A single glutamate stands out in a site otherwise rich in arginines and lysines. That site, made mostly of strands, belongs to our target, a bacterial entry named viral histone-like protein.

Target sequence: MSNSMTKSQIEDHISRETGVPKKTVKEIMAKLAELAYREAKNQFTVAGLGKLVLVDRPARTGRNPRTGEEIQIPAKKAVKFRLSKACKDEVLKQAGE

Facing it is a helical minibinder of 85 residues, which starts as: SKKEKKLIKKIIKLLKKLKKLKKISDKLDDLLVMMIFAGDSKAKKAIDKVSDAVGDLMDDVKGEIEELKEDAGVDIKIDFDAYLQ

Predicted starting complex, target first:
Amino acid sequence: MSNSMTKSQIEDHISRETGVPKKTVKEIMAKLAELAYREAKNQFTVAGLGKLVLVDRPARTGRNPRTGEEIQIPAKKAVKFRLSKACKDEVLKQAGE
Amino acid sequence: SKKEKKLIKKIIKLLKKLKKLKKISDKLDDLLVMMIFAGDSKAKKAIDKVSDAVGDLMDDVKGEIEELKEDAGVDIKIDFDAYLQ
């Protein structure tokens, strides 16, 4: 069985703990995500959690070892979220590590 | 310091791991080219998937190296592309 909080439950929880209306919490979370999308290329830090990064894999050459024929394999991008050390340590501490 | 030297040794170990992963990636690239010329789209798709997974592992190792550089106070830019040539 899943114990994962839904998006709505997270918004409710934050709203109750801060006194900020749920509608405003929802808007803040949406704006944070939008900012993260734009800033990932510059490594966007989410305090207490980690950073959103855009990783670039450059184009490379593959060669058929039987014939020597070469093809350029195109560049590719990947999106990663790298956890901070503080986040890892705190989560493991709470899990009994 | 001792802590700095320990972190630098860890970085060197990860750089060696990155080089091993690069060799695997290069072999997968060559296999991909073989399957493209052979017209084997099923094999191409499978090799692409494995190559992507190896690429993801290399990206993770690069990220760990950069994190350790920050922890060690090392302000040296690593050109991973040049290193893996």

Every structure and binding outcome here is computed, and none is measured in an experiment. All changes are made to the binder, and each variant is built on and compared with the current lead, the best design so far.

If the starting design carried F37R/D56P/E67H, would it hold the target more firmly?

Prediction: No, far less firmly. In the starting binder, Phe37 rests against target Glu69 and Ile71, while Asp56 and Glu67 form salt bridges with target Lys80 and Lys88. The variant cannot be placed reliably, so there are no new contacts to read. Losing two acids and putting proline into a helix are both plausible causes.

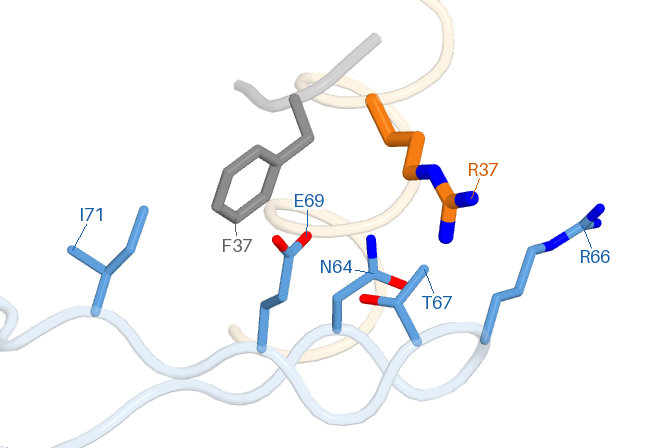
F37R, laid onto the earlier pose, with the old side chain gray, the new one orange, and target residues including Glu69 and Ile71 blue. Only one of the repeated predictions is pictured each time, with dashes for its possible hydrogen bonds; only those that persist from model to model count as bonds in the text.

Would D30N/G63W bind more weakly than the starting design, or more strongly?

Prediction: More strongly, most likely. Binder Asn30 keeps the aspartate's hydrogen bond to the backbone of target Arg63. Where binder Gly63 only grazes target Arg82, Trp63 lies against Lys80 and Arg82 and has a backbone hydrogen bond with the latter. Binder Asp59 also gains a salt bridge to target Lys80. A broad aromatic ring suits long cationic side chains, though neither change is tested alone. This variant becomes the current lead.

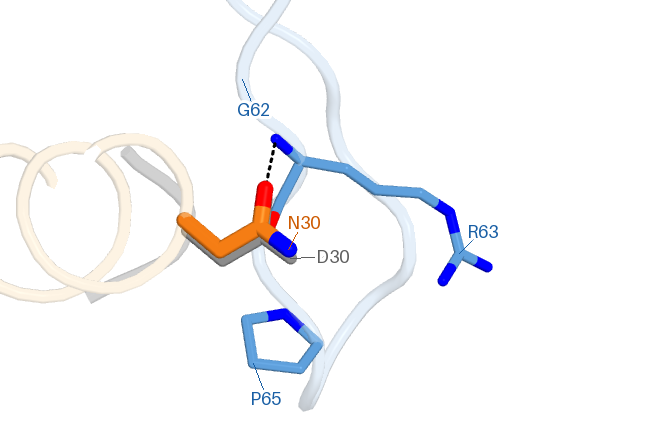
D30N beside target Gly62, Arg63 and Pro65.

Is D59K/E66V better than the current lead, worse, or the same?

Prediction: Much worse. In the lead, binder Asp59 pairs with both Arg57 and Lys80 of the target, whereas binder Glu66 hardly reaches target Arg82. No dependable arrangement emerges for the variant, but a lysine between two positive groups would plausibly turn attraction into repulsion.

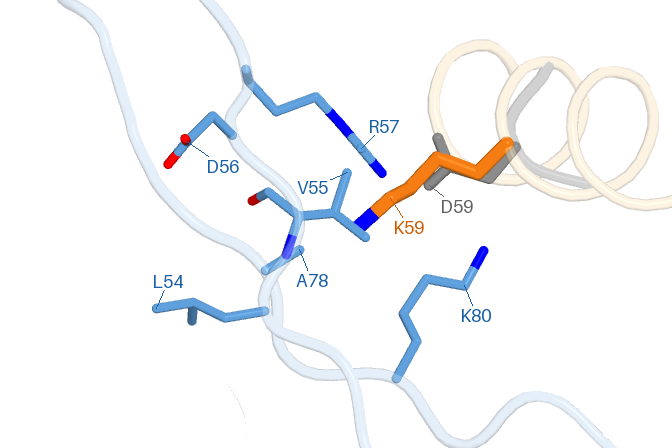
D59K, laid onto the earlier pose, near target Val55, Arg57 and Lys80.

Does F37M/D52Y retain, exceed or fall short of the current lead's binding?

Prediction: It falls short. Binder Met37 keeps the contacts with target Glu69 and Ile71 and adds Asn64. Binder Tyr52 touches target Ala78 but gives up the aspartate's salt bridge to Lys76, and the bridge from binder Asp59 to target Lys80 goes too. The added packing seems not to repay the lost charge pairs.

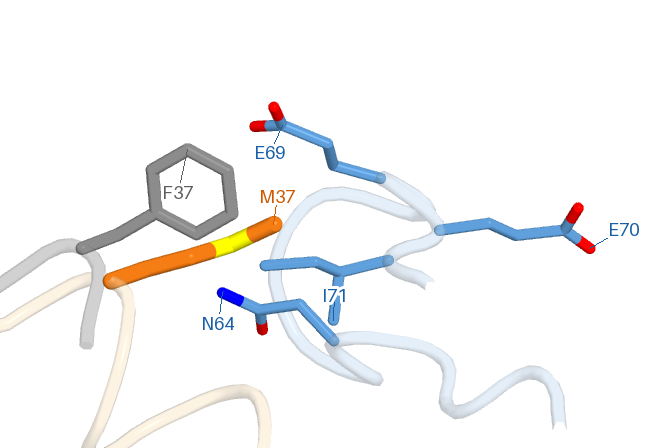
F37M beside target Asn64, Glu69 and Ile71.

Can we order F37Q/E67D without worrying about losing binding?

Prediction: Yes, binding should improve. Binder Gln37 still lies against target Glu69 and Ile71, and its amide makes hydrogen bonds to Asn64 and Glu69 that a phenyl ring cannot. Binder Asp67 keeps the salt bridge to target Lys88 and adds one to Arg82. Either gain may matter, and both changes pass into the current lead.

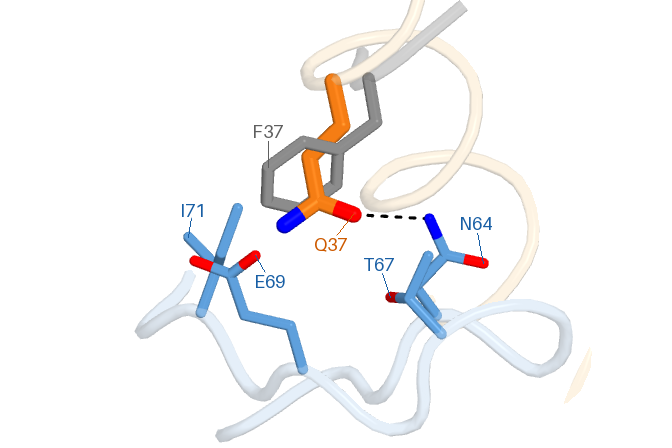
F37Q among target Asn64, Thr67, Glu69 and Ile71.

In which direction, if any, does V33I/G55P move binding?

Prediction: Downward. Binder Val33 sits against target Gly62, Arg63, Asn64 and Ile71, and isoleucine exchanges Arg63 for Ile73. Binder Pro55 meets target Arg57, which glycine scarcely reaches, but binder Asp29 and Leu32 lose their packing against target Arg60 and Ile73. Extra bulk may displace the first helix, or proline may distort the second.

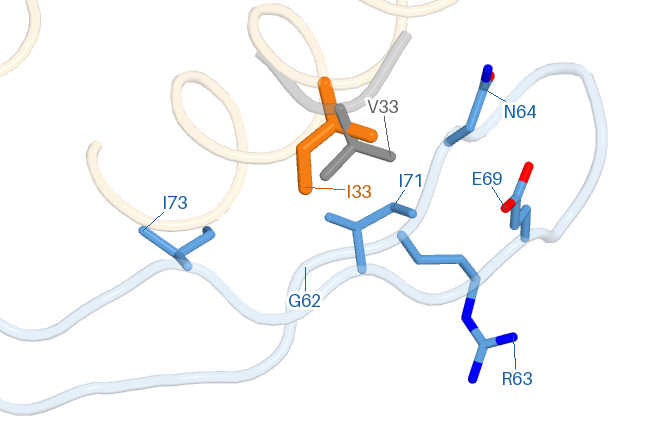
V33I with target Gly62, Arg63, Asn64, Ile71 and Ile73.

If the current lead carried L28M/V33D/G55Y, would it grip the target more firmly?

Prediction: No, less firmly. Binder position 28 has no lasting target contact either way. Binder Asp33 hydrogen-bonds to the backbone of target Asn64 but loses valine's contacts with Gly62 and Arg63, and binder Gln37 comes off target Ile71. Binder Tyr55 spreads over target Arg57, Pro58 and Arg60, yet the cost of a charge in a close-packed spot may outweigh that.

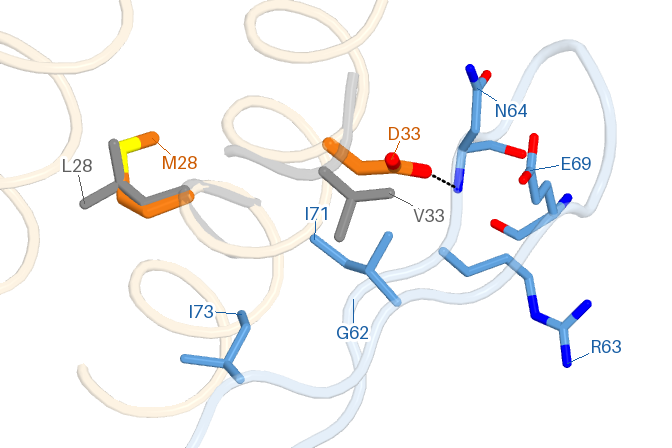
V33D and L28M, with target residues including Gly62, Asn64 and Ile71.

Would N30D/Q37F/W63F bind more weakly than the current lead, or more strongly?

Prediction: More weakly, most likely. Binder Asp30 meets target Arg63 just as asparagine does. Binder Phe37, however, forfeits the hydrogen bonds to target Asn64 and Glu69, and the smaller ring of binder Phe63 misses target Val53, which tryptophan now reaches. The bridge from binder Asp59 to target Lys80 also breaks. New contacts from binder Ile36 and Ser51 to target Ile71 and Arg60 apparently do not compensate.

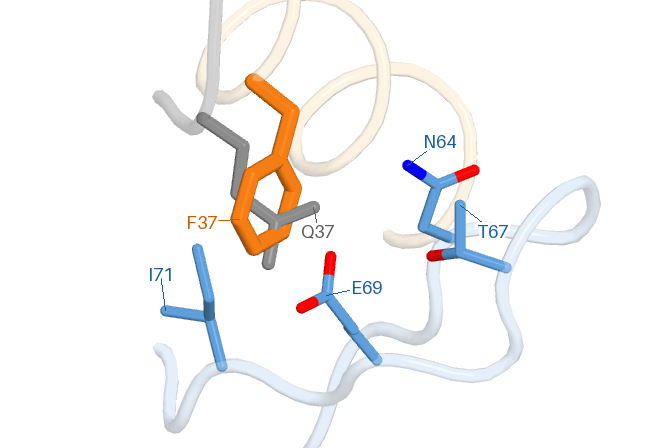
Q37F near target Asn64, Thr67, Glu69 and Ile71.

Is W63E/D67E better, worse or the same for binding?

Prediction: Worse than the current lead. Binder Glu63 forms a salt bridge with target Arg82 but gives up tryptophan's cover of Val53, Lys80 and Arg82. Binder Glu67 keeps neither of the aspartate's bridges, and those from binder Asp59 and Asp71 to target Lys80 and Lys85 disappear as well. Opposite charge alone seems insufficient on this surface.

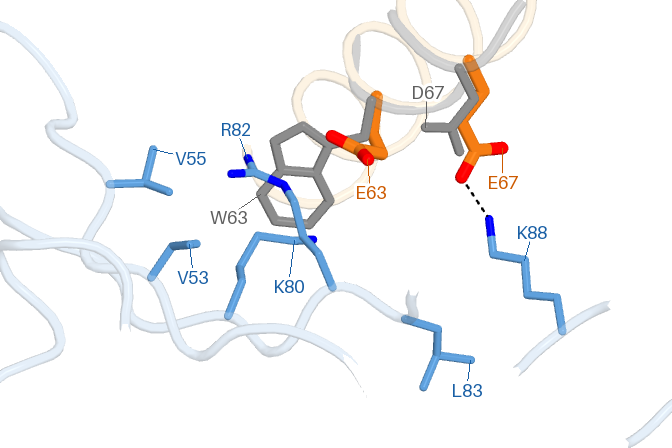
W63E and D67E with target Val53, Lys80, Arg82 and Lys88.

Does V33A/G55L match the current lead, exceed it or fall short?

Prediction: It exceeds it. Binder Ala33 keeps all of valine's target partners, and Leu55 rests against target Arg57, which glycine only brushes. Binder Ile36 now meets target Ile71, and binder Gln37 adds a hydrogen bond to target Thr67. The smaller alanine may let the first helix settle closer, and both new residues favor helices more than those they replace. The pair joins the current lead.

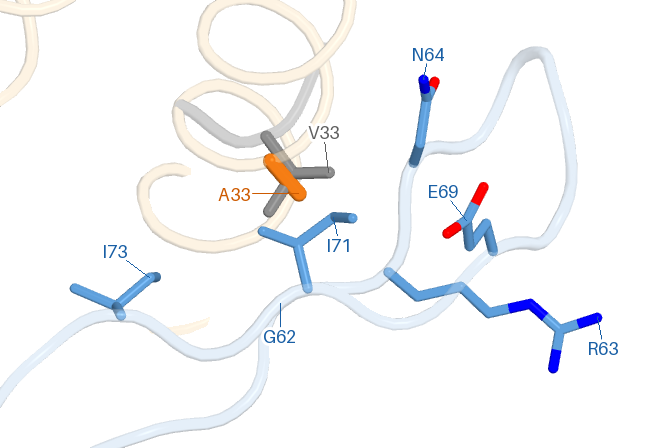
V33A with target Gly62, Arg63, Asn64 and Ile71.

Could we order D29E/Q37F and count on keeping our binding?

Prediction: No, binding likely drops sharply. Binder Glu29 preserves the salt bridge to target Arg60 and the contact with Ile73. Binder Phe37 still touches target Asn64, Glu69 and Ile71, but glutamine's hydrogen bonds are gone, and binder Ala33 parts from target Asn64 and Ile71. Those losses probably outweigh a new bridge from binder Asp48 to target Lys76.

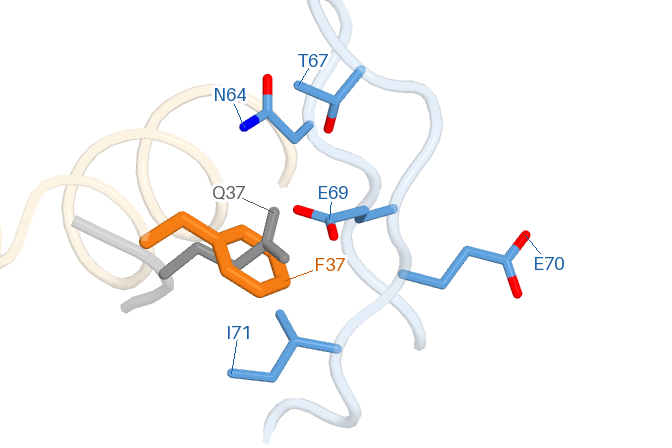
Q37F beside target Asn64, Thr67, Glu69, Glu70 and Ile71.

Which way, if at all, does binding shift with M34K/Q37Y?

Prediction: Downward. Binder Met34 lies against target Asn64 and Pro65, while lysine merely skims Asn64. Binder Tyr37 touches only target Glu69 and, despite its hydroxyl, replaces none of glutamine's hydrogen bonds. Both changes thin out the same patch, so either could be responsible.

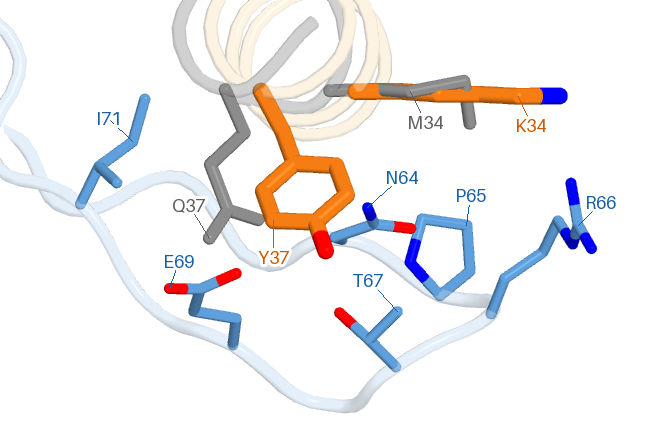
Q37Y and M34K near target Asn64, Pro65, Thr67 and Glu69.

With I11V/L31M, would the binder hold on more firmly?

Prediction: No, about as firmly as before. Neither binder position makes a persistent contact with the target, before or after. Mild hydrophobic exchanges outside the interface appear to be tolerated, and the current lead stays.

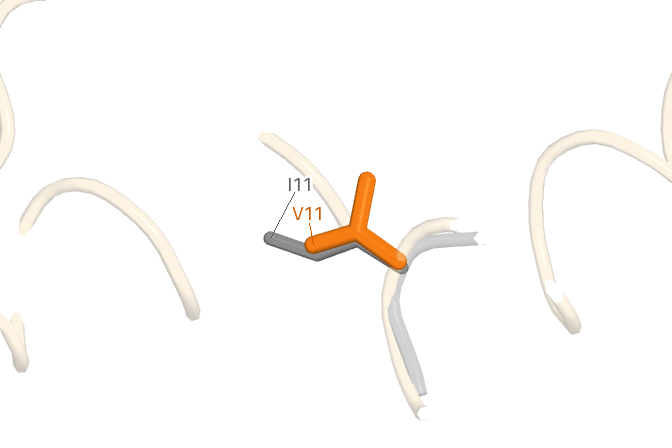
I11V, with no target residue close enough to be drawn.

Would D26E/N30K be a weaker binder than the current lead, or a stronger one?

Prediction: Probably neither; they are roughly equal. Binder position 26 stays out of steady contact. Binder Lys30 loses the hydrogen bond to the backbone of target Arg63, and binder Ala33 also leaves that residue. New links from binder Asp48 to target Lys76 and from binder Ser51 to target Arg60 may offset this. The changes are not kept.

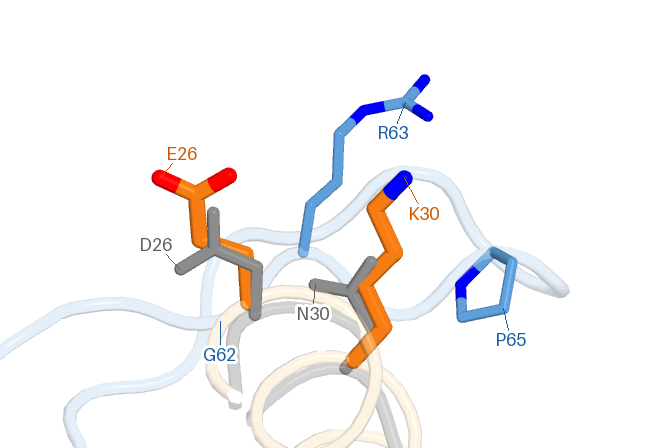
N30K and D26E with target Gly62, Arg63 and Pro65.

Does D29W/D52W come out better than the current lead, worse, or the same?

Prediction: Far worse. Binder Trp29 still contacts target Arg60 and Ile73, and Trp52 lies against target Arg57 and Lys76, but both aspartate salt bridges are lost. Binder Ser25 and Asp26 pick up target Arg60, which also ends up near the like charge of binder Lys22, and binder Ala33 loses target Asn64. Bulk seems a poor substitute for charge in at least one of these places.

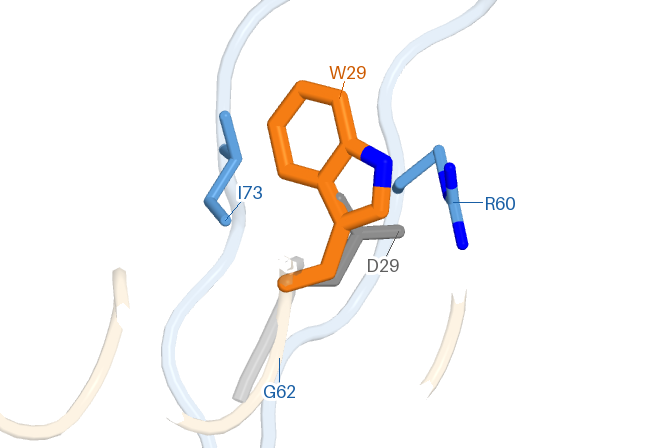
D29W beside target Arg60, Gly62 and Ile73.

Does S25L/D56N/Y83F retain the current lead's binding, exceed it or fall short?

Prediction: It exceeds it. Binder Leu25 reaches target Arg60, where serine has no steady contact, perhaps using the arginine's hydrocarbon stretch. Binder Asn56 trades the lead's salt bridge to target Arg57 for a hydrogen bond, keeping its packing and backbone hydrogen bond with Lys80. Binder position 83 remains out of contact. The contributions cannot be separated, and all three changes enter the current lead.

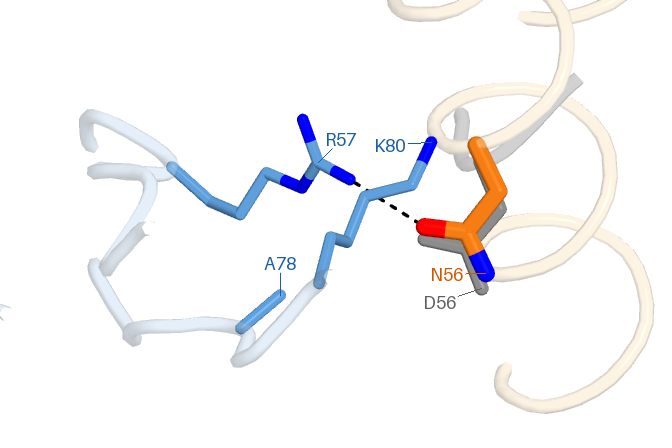
D56N with target Arg57, Ala78 and Lys80.

Can we order N30W/W63Y without putting binding at risk?

Prediction: No, binding likely falls a long way. Binder Trp30 touches target Pro65 instead of bonding to the Arg63 backbone, and binder Gln37 loses its hold on target Thr67 and Glu69. Binder Tyr63 stays against target Lys80 and Arg82 but lacks the Val53 contact and the backbone hydrogen bond to Arg82. Losses along both helices may explain the size of the drop.

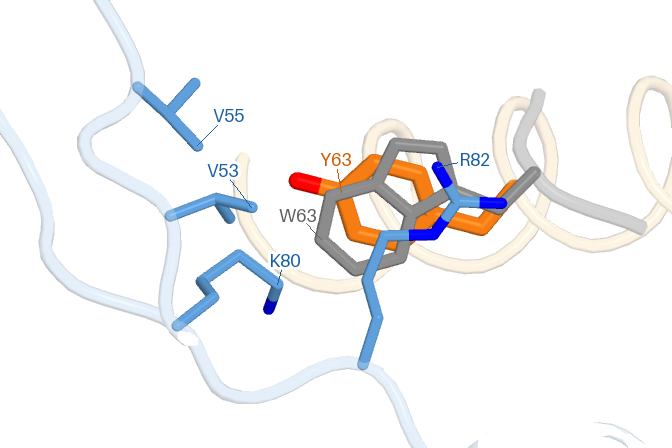
W63Y with target Val53, Val55, Lys80 and Arg82.

The best design overall carries S25L/D30N/V33A/F37Q/G55L/D56N/G63W/E67D/Y83F. It is predicted to bind far better than the starting design, and its interface is modelled with confidence.

Final sequence: SKKEKKLIKKIIKLLKKLKKLKKILDKLDNLLAMMIQAGDSKAKKAIDKVSDAVLNLMDDVKWEIEDLKEDAGVDIKIDFDAFLQ

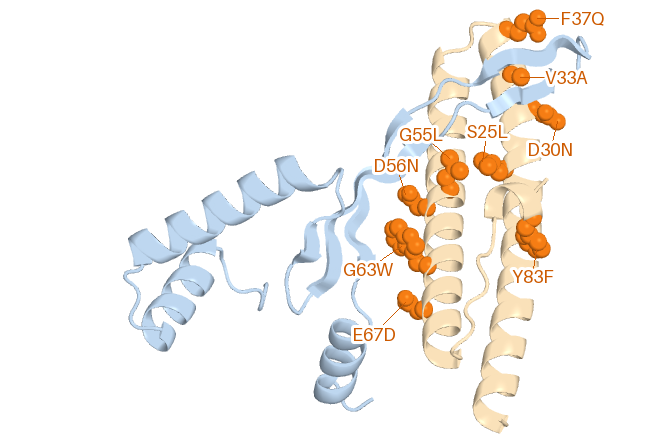
The final complex, with the target pale blue, the binder pale orange, and side chains that differ from the start as orange spheres.

So what does this target want from a binder? On the binder's first helix, the predictions favor glutamine at 37, hydrogen-bonded to target Asn64, Thr67 and Glu69, and a small nonpolar residue at 33 against target Gly62 to Asn64. Binder Met34 and Ile36 add packing nearby, while binder Asp29 and Leu25 offer target Arg60 both a charge and a nonpolar surface. Binder position 30 appears more forgiving, accepting lysine in one variant.

On the second helix, they favor tryptophan at binder position 63, spanning target Val53, Lys80 and Arg82, and leucine at 55 against target Arg57. Aspartates at binder positions 52, 59, 60 and 67 pair with the target's lysines and arginines, while a neutral amide serves at 56.

The predictions argue against prolines in that helix, charge reversal at binder position 59, aromatic rings in place of Asp29, Gln37 or Asp52, extra bulk or charge at 33, and smaller replacements for Trp63. Each of these is tested only alongside other changes, so the share belonging to any one remains an inference.